Side-chain replacements in an antibody Fv against YabA

The target is the replication initiation control protein YabA from Streptococcus mutans serotype c.

Target sequence: MDKKDLFDVFDGFSQNLMETLAEAEALKKQVQDLVEQNASLRLENDKLRDRLSHFSQMEESDPSSKAISSRKENLENIYEDGFHICTFFYGQRRENNEDCAFCMELLYRE

Starting Fv, numbered sequentially along each chain: VH: QVQLVQSGAEVKKPGASVKVSCKGSGYNFKYHYMHWVRQAPGQRLEWIGEIGYVGDIARYNQKFKGRVTLTVDISASTAYMELSSLRSEDTAVYYCARLKSKDNSFDIWGQGTLVTVSS VL: DVVMTQSPLSLPVTPGEPASISCRSSQSLVHSKRGNYLNWYLQKPGQSPQLLIYGASNRASGVPDRFSGSGSGTDFTLKISRVEAEDVGVYYCMQSRRLPYTFGQGTKVEIK

The two are predicted to dock like this:
Amino acid sequence: MDKKDLFDVFDGFSQNLMETLAEAEALKKQVQDLVEQNASLRLENDKLRDRLSHFSQMEESDPSSKAISSRKENLENIYEDGFHICTFFYGQRRENNEDCAFCMELLYRE
Amino acid sequence: QVQLVQSGAEVKKPGASVKVSCKGSGYNFKYHYMHWVRQAPGQRLEWIGEIGYVGDIARYNQKFKGRVTLTVDISASTAYMELSSLRSEDTAVYYCARLKSKDNSFDIWGQGTLVTVSS
Amino acid sequence: DVVMTQSPLSLPVTPGEPASISCRSSQSLVHSKRGNYLNWYLQKPGQSPQLLIYGASNRASGVPDRFSGSGSGTDFTLKISRVEAEDVGVYYCMQSRRLPYTFGQGTKVEIK
């Protein structure tokens, strides 16, 4: 195998890596877009549930409170898996599993 | 390793402005709020405000309303505090501090910047 | 604003003896899921503050076990089981439950 054949193999491998990276970046952007849409819908749902909670003072149960608690548990699971849940970095993996103040604010705001 | 390094001491006249910088290193600067706290001679520590990843996430102590502006340059990992219309009672050491969000505590502090306001 | 009140403001101690510092807040510092947002800092002479205790009772990394925090709600205590020479400085409690964050007056601990 001459020197040119070896470099052609490496060039092919390098191109495959670049194509894979491009696909990963495209998927990441799609995930970011969906995450932002999900965050917006969740905020709207929270507003609607708050209004329903006001009316539910006539009812003895509060299913909106349980649904909100379940959603926070799902977000906590995503965060514990090493991903951002905040609007700035949603869907990105947290570098070195470092905590993110904006994620924590979302999880524990009262 | 993780550290906050502030700009040097400043001497100002009443009515002037001062801008203090705080450069963070050894951590993901963009994941955190930067807080500012001051200490006048012989006085308790006093919280000034916080600034986050995007400039619209700045919150201020109402005591300083209209005189303090917090900004951040993420690409430089640097936060800035500007205090305008300086008075002699603004003479203090100004600290930047990182809030560790999991513990809600200031785990890393800058070395402090002495600002002296005198005629 | 949440008012933080420390006592005593001055605490001369003999090395090897215990010390106790009280901090009281005008409002509860309890978070429903996170516990108490009460922190203790030590500012040694000529230095920046350093974190000792977070969450009322948790020692920060590298803090000796002679430091302990206790309390809940509005009443909190920092204890040093045996004071050493390097413990001199001003101790501050701080609440981080509500903006603006507020500090106590400070307790100056010094060797007799």

All structures and binding changes here are computed predictions, and none has been checked by measurement.

The first variant is heavy-chain p.Tyr31Ser with light-chain p.His31Ile/p.Ser32Asn. The tyrosine lies against target His84, Phe89, Glu98 and Cys100, while the light-chain pair hydrogen-bonds to target Tyr108 and Glu110. By the model, binding becomes far less likely. No reliable pose emerges, plausibly because two separate anchors are disturbed together.

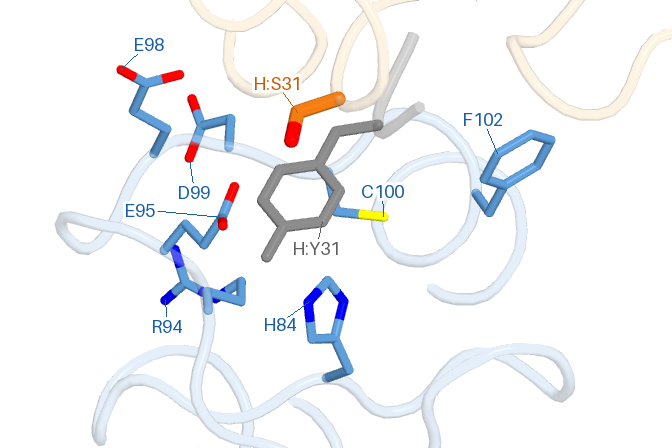
Heavy-chain p.Tyr31Ser (old side chain gray, new orange) near target His84, Glu98 and Cys100 (blue). These views use one predicted model apiece and draw its polar contacts as dashes; only those that persist from model to model count as bonds in the text.

In heavy-chain p.His32Tyr/p.Met34Leu, the original histidine hydrogen-bonds to target Glu98, and the methionine has no steady contact. The predicted likelihood of binding is about the same. Tyr32 keeps the bond and adds packing on Glu98, but losses elsewhere may offset this.

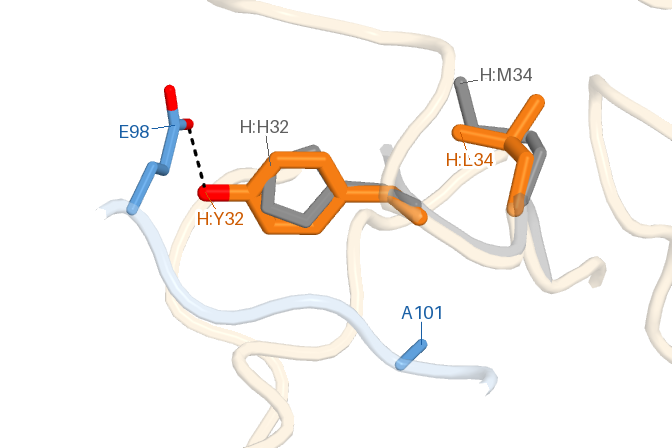
Heavy-chain p.His32Tyr/p.Met34Leu near target Glu98 and Ala101, with the old binder overlaid on the new pose.

Heavy-chain p.Ala58Thr/p.Asn104Leu replaces two residues with no lasting hold on the target. The model finds binding about as likely as before. Neither new side chain finds a partner, which probably explains the indifference.

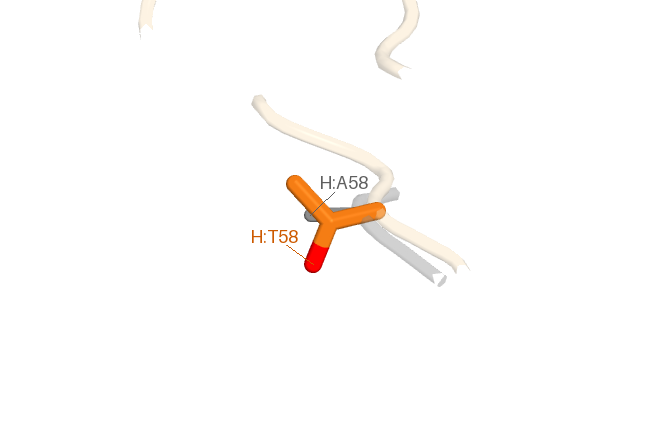
Heavy-chain p.Ala58Thr, with no target residue close enough to draw.

Heavy-chain p.Tyr53Phe/p.Ser101Thr alters a tyrosine resting on target Phe88, Phe89 and Phe102, and a serine against target Ala101 and Met104. The prediction hardly moves. Threonine keeps the serine's contacts, while Phe53 only grazes Phe102, suggesting that the tyrosine's packing is dispensable.

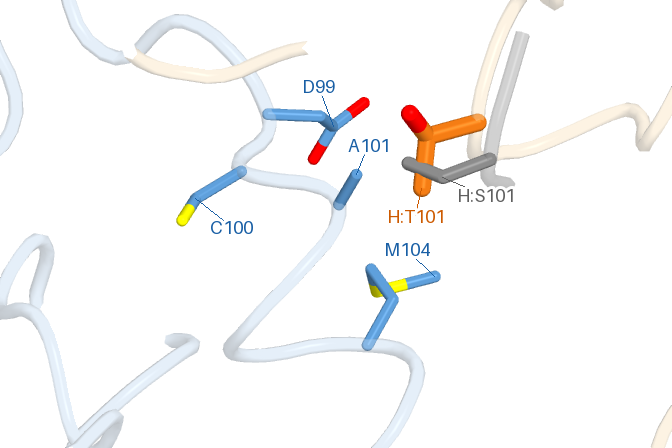
Heavy-chain p.Ser101Thr beside target Ala101 and Met104.

Heavy-chain p.Tyr27Asn/p.Tyr31Glu replaces one ring that brushes target Glu98 and another that spans target His84, Phe89, Glu98 and Cys100. This variant is less likely to bind, by the model. Asn27 hydrogen-bonds to Glu98, but Glu31 puts a negative charge beside that same carboxylate, a probable source of repulsion.

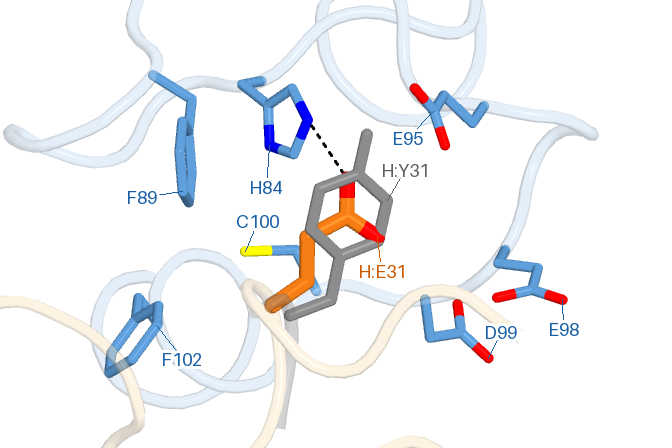
Heavy-chain p.Tyr31Glu among target His84, Phe89 and Glu98.

Heavy-chain p.Phe29Ile/p.His32Tyr changes a phenylalanine without steady target contact and the histidine bonded to target Glu98. The model makes binding more likely, and this variant succeeds the starting Fv as the working design. Tyr32 again both bonds to and lies against Glu98. Since it brought no gain alongside Leu34, Ile29 may help by shaping the loop, though it makes no contact itself.

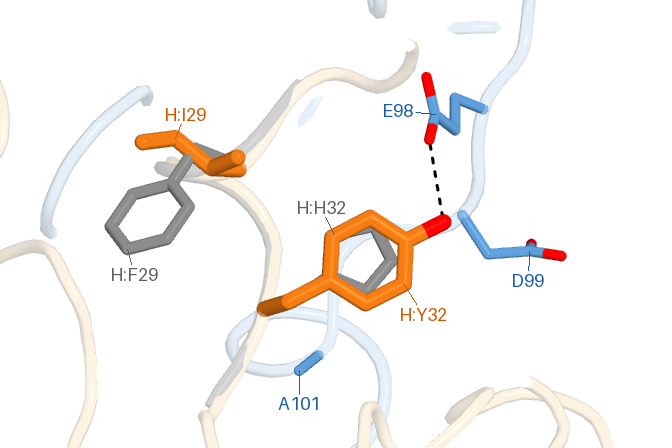
Heavy-chain p.Phe29Ile/p.His32Tyr near target Glu98, Asp99 and Ala101.

Heavy-chain p.Asp56Asn with light-chain p.Arg98Gln removes two charges that lack stable target partners. Predicted binding is essentially unchanged. The amides also stay unengaged, so these charges seem to matter little.

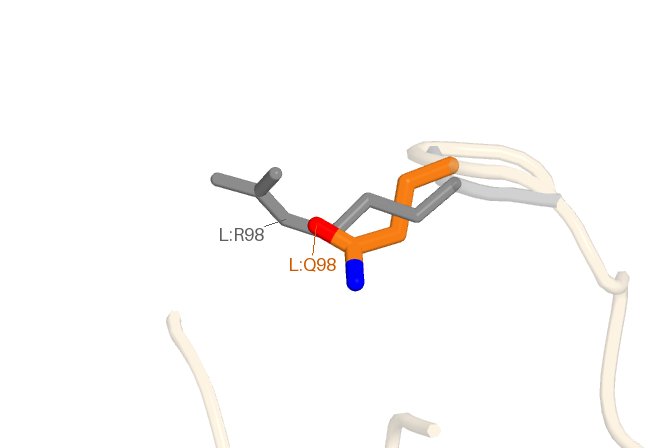
Light-chain p.Arg98Gln, with no target residue in drawing range.

In heavy-chain p.Asn28Thr/p.Tyr33Phe/p.Ser101Thr, the asparagine hydrogen-bonds to target Glu98, the tyrosine to target Glu105, and the serine touches target Ala101 and Met104. Binding is about equally likely in the model. Both threonines retain those partners. Phe33 loses the hydrogen bond but covers target Ala101, Phe102 and Glu105, implying that the ring matters more than its hydroxyl.

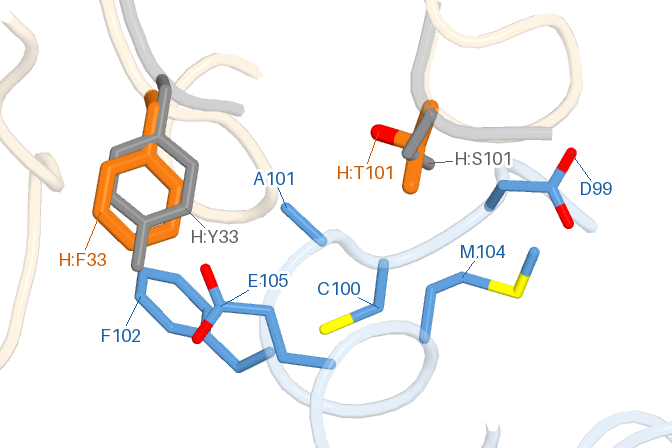
Heavy-chain p.Tyr33Phe/p.Ser101Thr with target Ala101, Phe102, Met104 and Glu105.

Heavy-chain p.Asn28Arg/p.Tyr33Leu revisits the asparagine at target Glu98 and the tyrosine at target Ala101, Phe102 and Glu105. The modelled likelihood of binding falls sharply. Arg28 forms a salt bridge with target Glu95 but gives up hydrogen bonding to Glu98, and Leu33 reaches only Phe102. The new charge pair apparently cannot repay these losses.

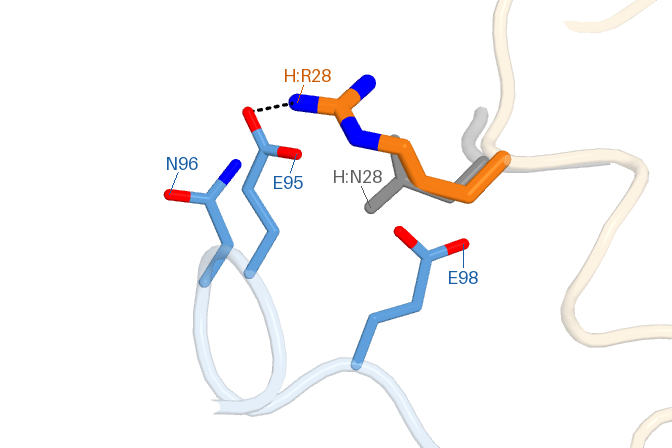
Heavy-chain p.Asn28Arg near target Glu95, Asn96 and Glu98.

Heavy-chain p.Ala58Thr with light-chain p.Tyr37Leu changes two residues that do not consistently touch the target. By the model, the variant is slightly more likely to bind, and both replacements are carried forward. Neither makes a steady contact. Heavy-chain Tyr33 gains packing against target Glu105, so the benefit may be indirect.

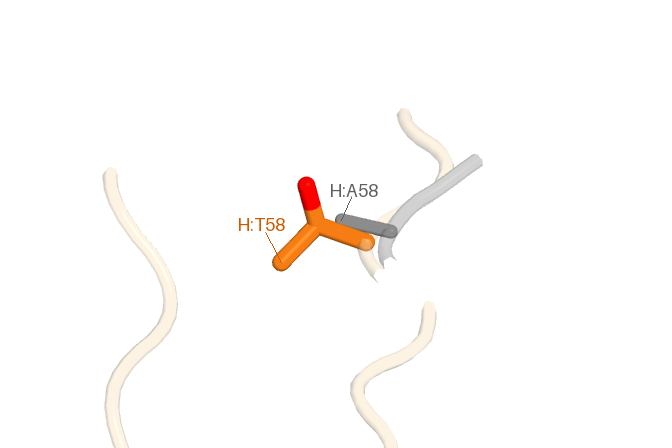
Heavy-chain p.Ala58Thr, with no target residue near enough to show.

Heavy-chain p.Tyr33Gln/p.Arg59His replaces two partners of target Glu105, a hydrogen-bonded tyrosine and a salt-bridged arginine. Binding is predicted to be much less likely. Gln33 merely skims target Ala101 and His59 holds nothing, so the cost probably comes from losing both the ring's packing and the grip on Glu105.

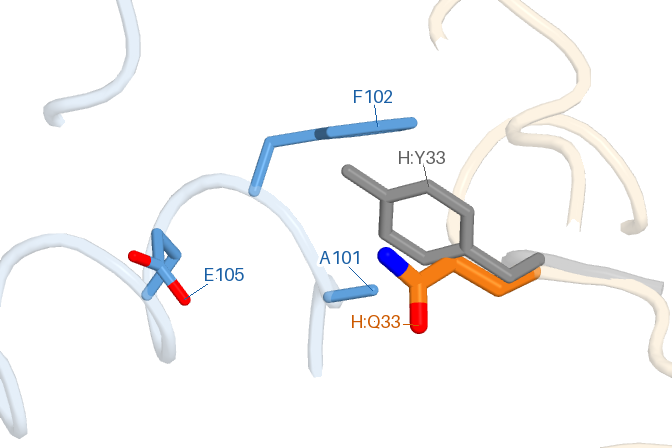
Heavy-chain p.Tyr33Gln facing target Ala101, Phe102 and Glu105.

Next is heavy-chain p.Lys30Phe/p.Arg59His with light-chain p.Ser32Asn. The lysine and arginine pair with target Glu95 and Glu105, and the serine hydrogen-bonds to target Glu110. The model rates this variant less likely to bind. Phe30 retains packing on target Phe89 and Asn32 touches Glu110, but the old bonds to all three glutamates vanish, the likely cause.

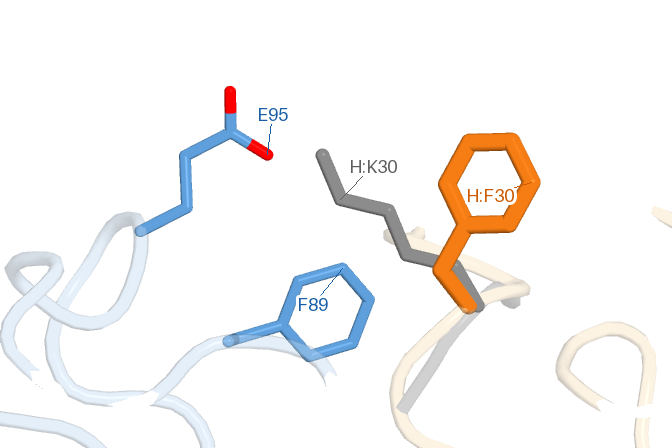
Heavy-chain p.Lys30Phe beside target Phe89 and Glu95.

Heavy-chain p.Thr58Ala/p.Lys102Leu with light-chain p.Leu37Tyr reverses two non-contacting replacements and changes a lysine lying against target Asp99. The predicted chance of binding drops. Leu102 rests on target Met104 instead, and heavy-chain Tyr33 loses its packing on target Glu105. Either the reversals or the lost positive charge could be responsible.

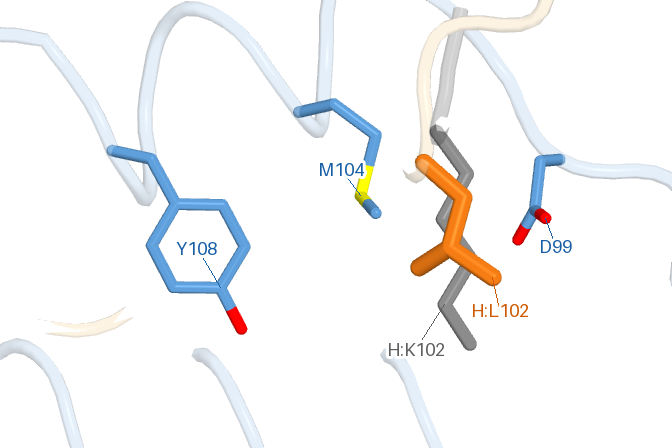
Heavy-chain p.Lys102Leu near target Asp99, Met104 and Tyr108.

Heavy-chain p.Tyr32Ser/p.Val54Tyr/p.Lys102Leu alters residues that touch, respectively, target Glu98, the target's cluster of Phe88, Phe89 and Phe102, and target Asp99. The result is far less likely to bind, by the model. Tyr54 meets the same three rings and Leu102 shifts to target Met104, while Ser32 and neighbouring Asn28 lose contacts with Glu98. That loosening plausibly contributes.

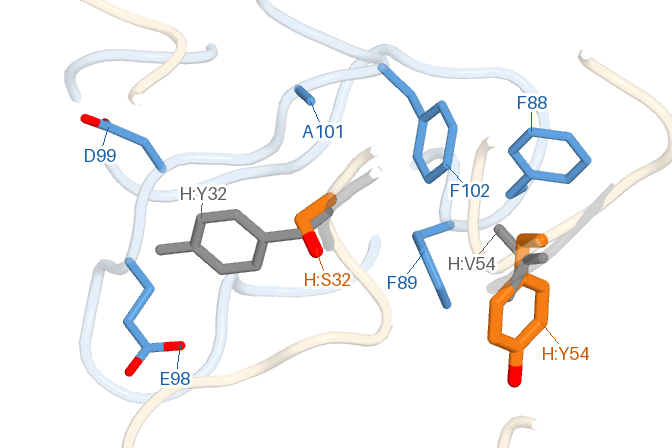
Heavy-chain p.Tyr32Ser/p.Val54Tyr with target Phe88, Phe89, Glu98 and Phe102.

In heavy-chain p.Gly52Ala/p.Asp56Asn/p.Asn104Leu, the glycine just brushes target Phe102 and the other two have no steady partners. Binding becomes more likely in the model, and all three join the working design. Ala52 sets its methyl group against Phe102, while Asn56 and Leu104 stay unengaged. Both appeared earlier in neutral variants, so filling a small hydrophobic gap is an attractive explanation, although no variant isolates it.

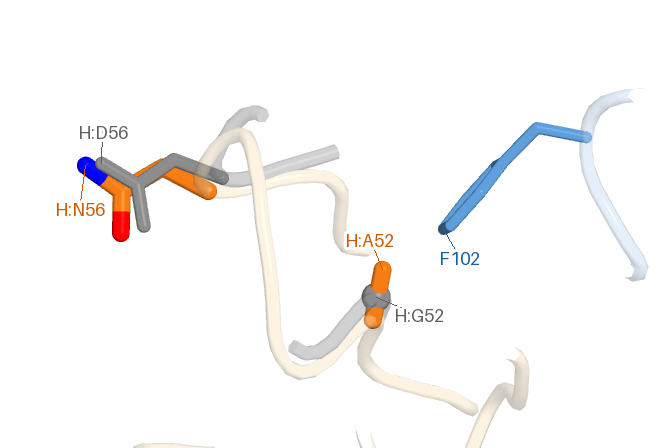
Heavy-chain p.Gly52Ala/p.Asp56Asn near target Phe102.

Heavy-chain p.Arg98His with light-chain p.His31Arg replaces an arginine grazing target Glu98 and a histidine resting on target Tyr108 and Glu110. The model judges binding less likely. His98 has no stable contact, whereas Arg31 gains a salt bridge to Glu110 and a bond to the Tyr108 backbone. Lost packing on Tyr108 may outweigh those gains.

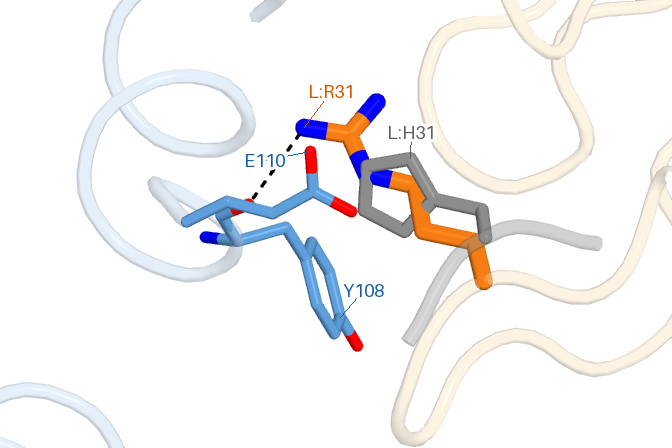
Light-chain p.His31Arg beside target Tyr108 and Glu110.

In heavy-chain p.Tyr31Met/p.Gly55Tyr, the original tyrosine hydrogen-bonds to target His84 and the Glu95 backbone, and the glycine scarcely reaches target Phe88. Predicted binding becomes far less likely. Tyr55 adds contacts with target Phe88 and Phe102, but Met31 loses both bonds and the packing on target Phe89. A flexible hydrophobic chain seems a poor substitute for that tyrosine, and replacing glycine may also strain its loop.

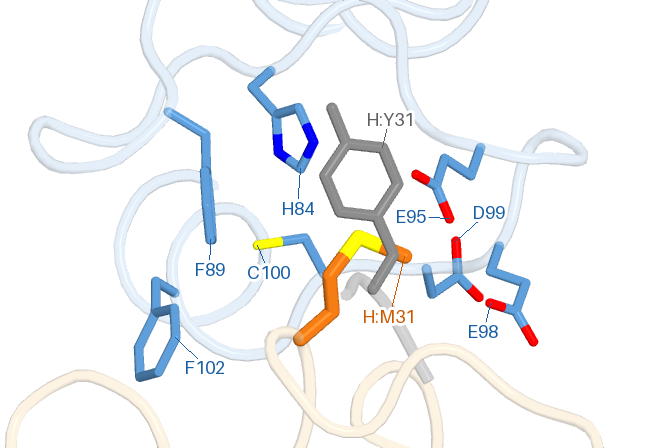
Heavy-chain p.Tyr31Met among target His84, Phe89, Glu95 and Cys100.

Heavy-chain p.Asn28Arg/p.Tyr31Lys/p.Tyr33Ala changes three residues that together hydrogen-bond to target His84, Glu95, Glu98 and Glu105. By the model, this variant is much less likely to bind. It cannot be placed confidently on the target, perhaps because both aromatic anchors are gone.

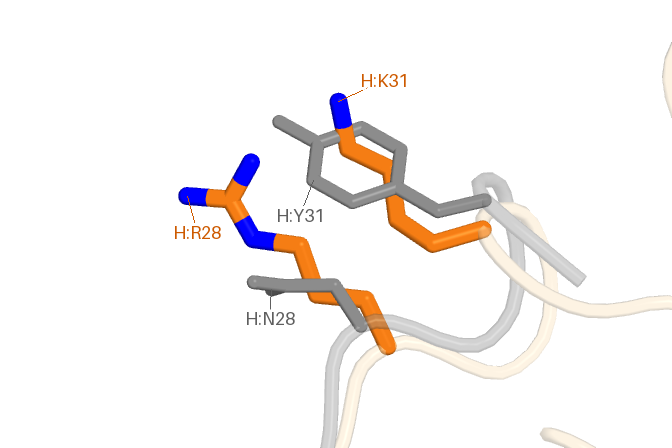
Heavy-chain p.Asn28Arg/p.Tyr31Lys, with the old binder overlaid on the new pose and no target residue close enough to draw.

Heavy-chain p.Tyr32His with light-chain p.His31Arg changes the tyrosine on target Glu98 and the histidine on target Tyr108 and Glu110. The computed likelihood of binding drops steeply. His32 keeps a hydrogen bond to Glu98 and Arg31 pairs with Glu110, but their packing on Glu98 and Tyr108 disappears. Polar bonds alone seem not to replace that close fit.

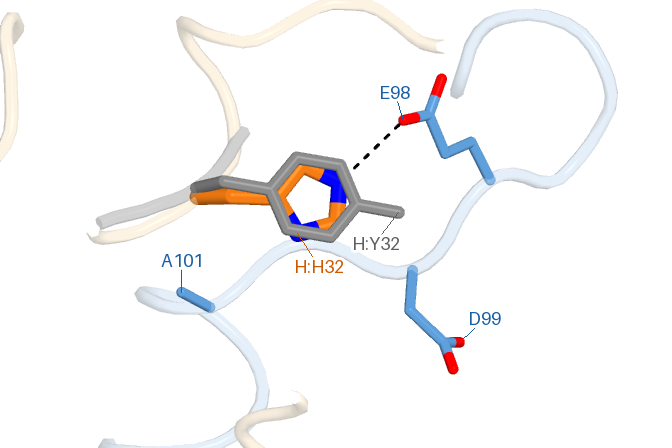
Heavy-chain p.Tyr32His near target Glu98, Asp99 and Ala101.

The best design overall carries heavy-chain p.Phe29Ile/p.His32Tyr/p.Gly52Ala/p.Asp56Asn/p.Ala58Thr/p.Asn104Leu and light-chain p.Tyr37Leu. The model finds it far more likely to bind than the starting Fv, with moderate confidence in the interface.

Final sequence: VH: QVQLVQSGAEVKKPGASVKVSCKGSGYNIKYYYMHWVRQAPGQRLEWIGEIAYVGNITRYNQKFKGRVTLTVDISASTAYMELSSLRSEDTAVYYCARLKSKDLSFDIWGQGTLVTVSS VL: DVVMTQSPLSLPVTPGEPASISCRSSQSLVHSKRGNLLNWYLQKPGQSPQLLIYGASNRASGVPDRFSGSGSGTDFTLKISRVEAEDVGVYYCMQSRRLPYTFGQGTKVEIK

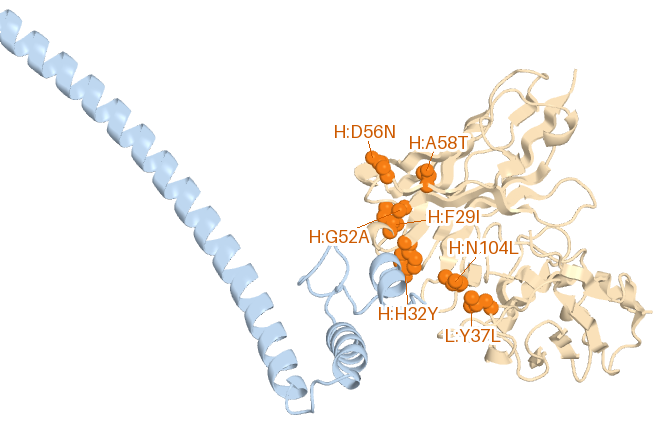
The whole final complex, with the target pale blue, the binder pale orange and the changed side chains as orange spheres.

The predictions favor an interface built around three heavy-chain rings: Tyr31 against target His84 and Phe89, Tyr32 against target Glu98, and tyrosine or phenylalanine at 33 over target Ala101 and Phe102. Compact hydrophobic side chains, heavy-chain Ala52 and Val54, suit the target's phenylalanine cluster. The target's glutamates appear to want hydrogen-bonding or positive partners, such as heavy-chain Asn28 and Lys30 and light-chain Ser32, while light-chain His31 supplies packing on target Tyr108. Although every variant combines replacements, the pattern argues against removing those rings, placing an acid beside target Glu98, swapping heavy-chain Arg59 for histidine, or trading close packing for a new salt bridge.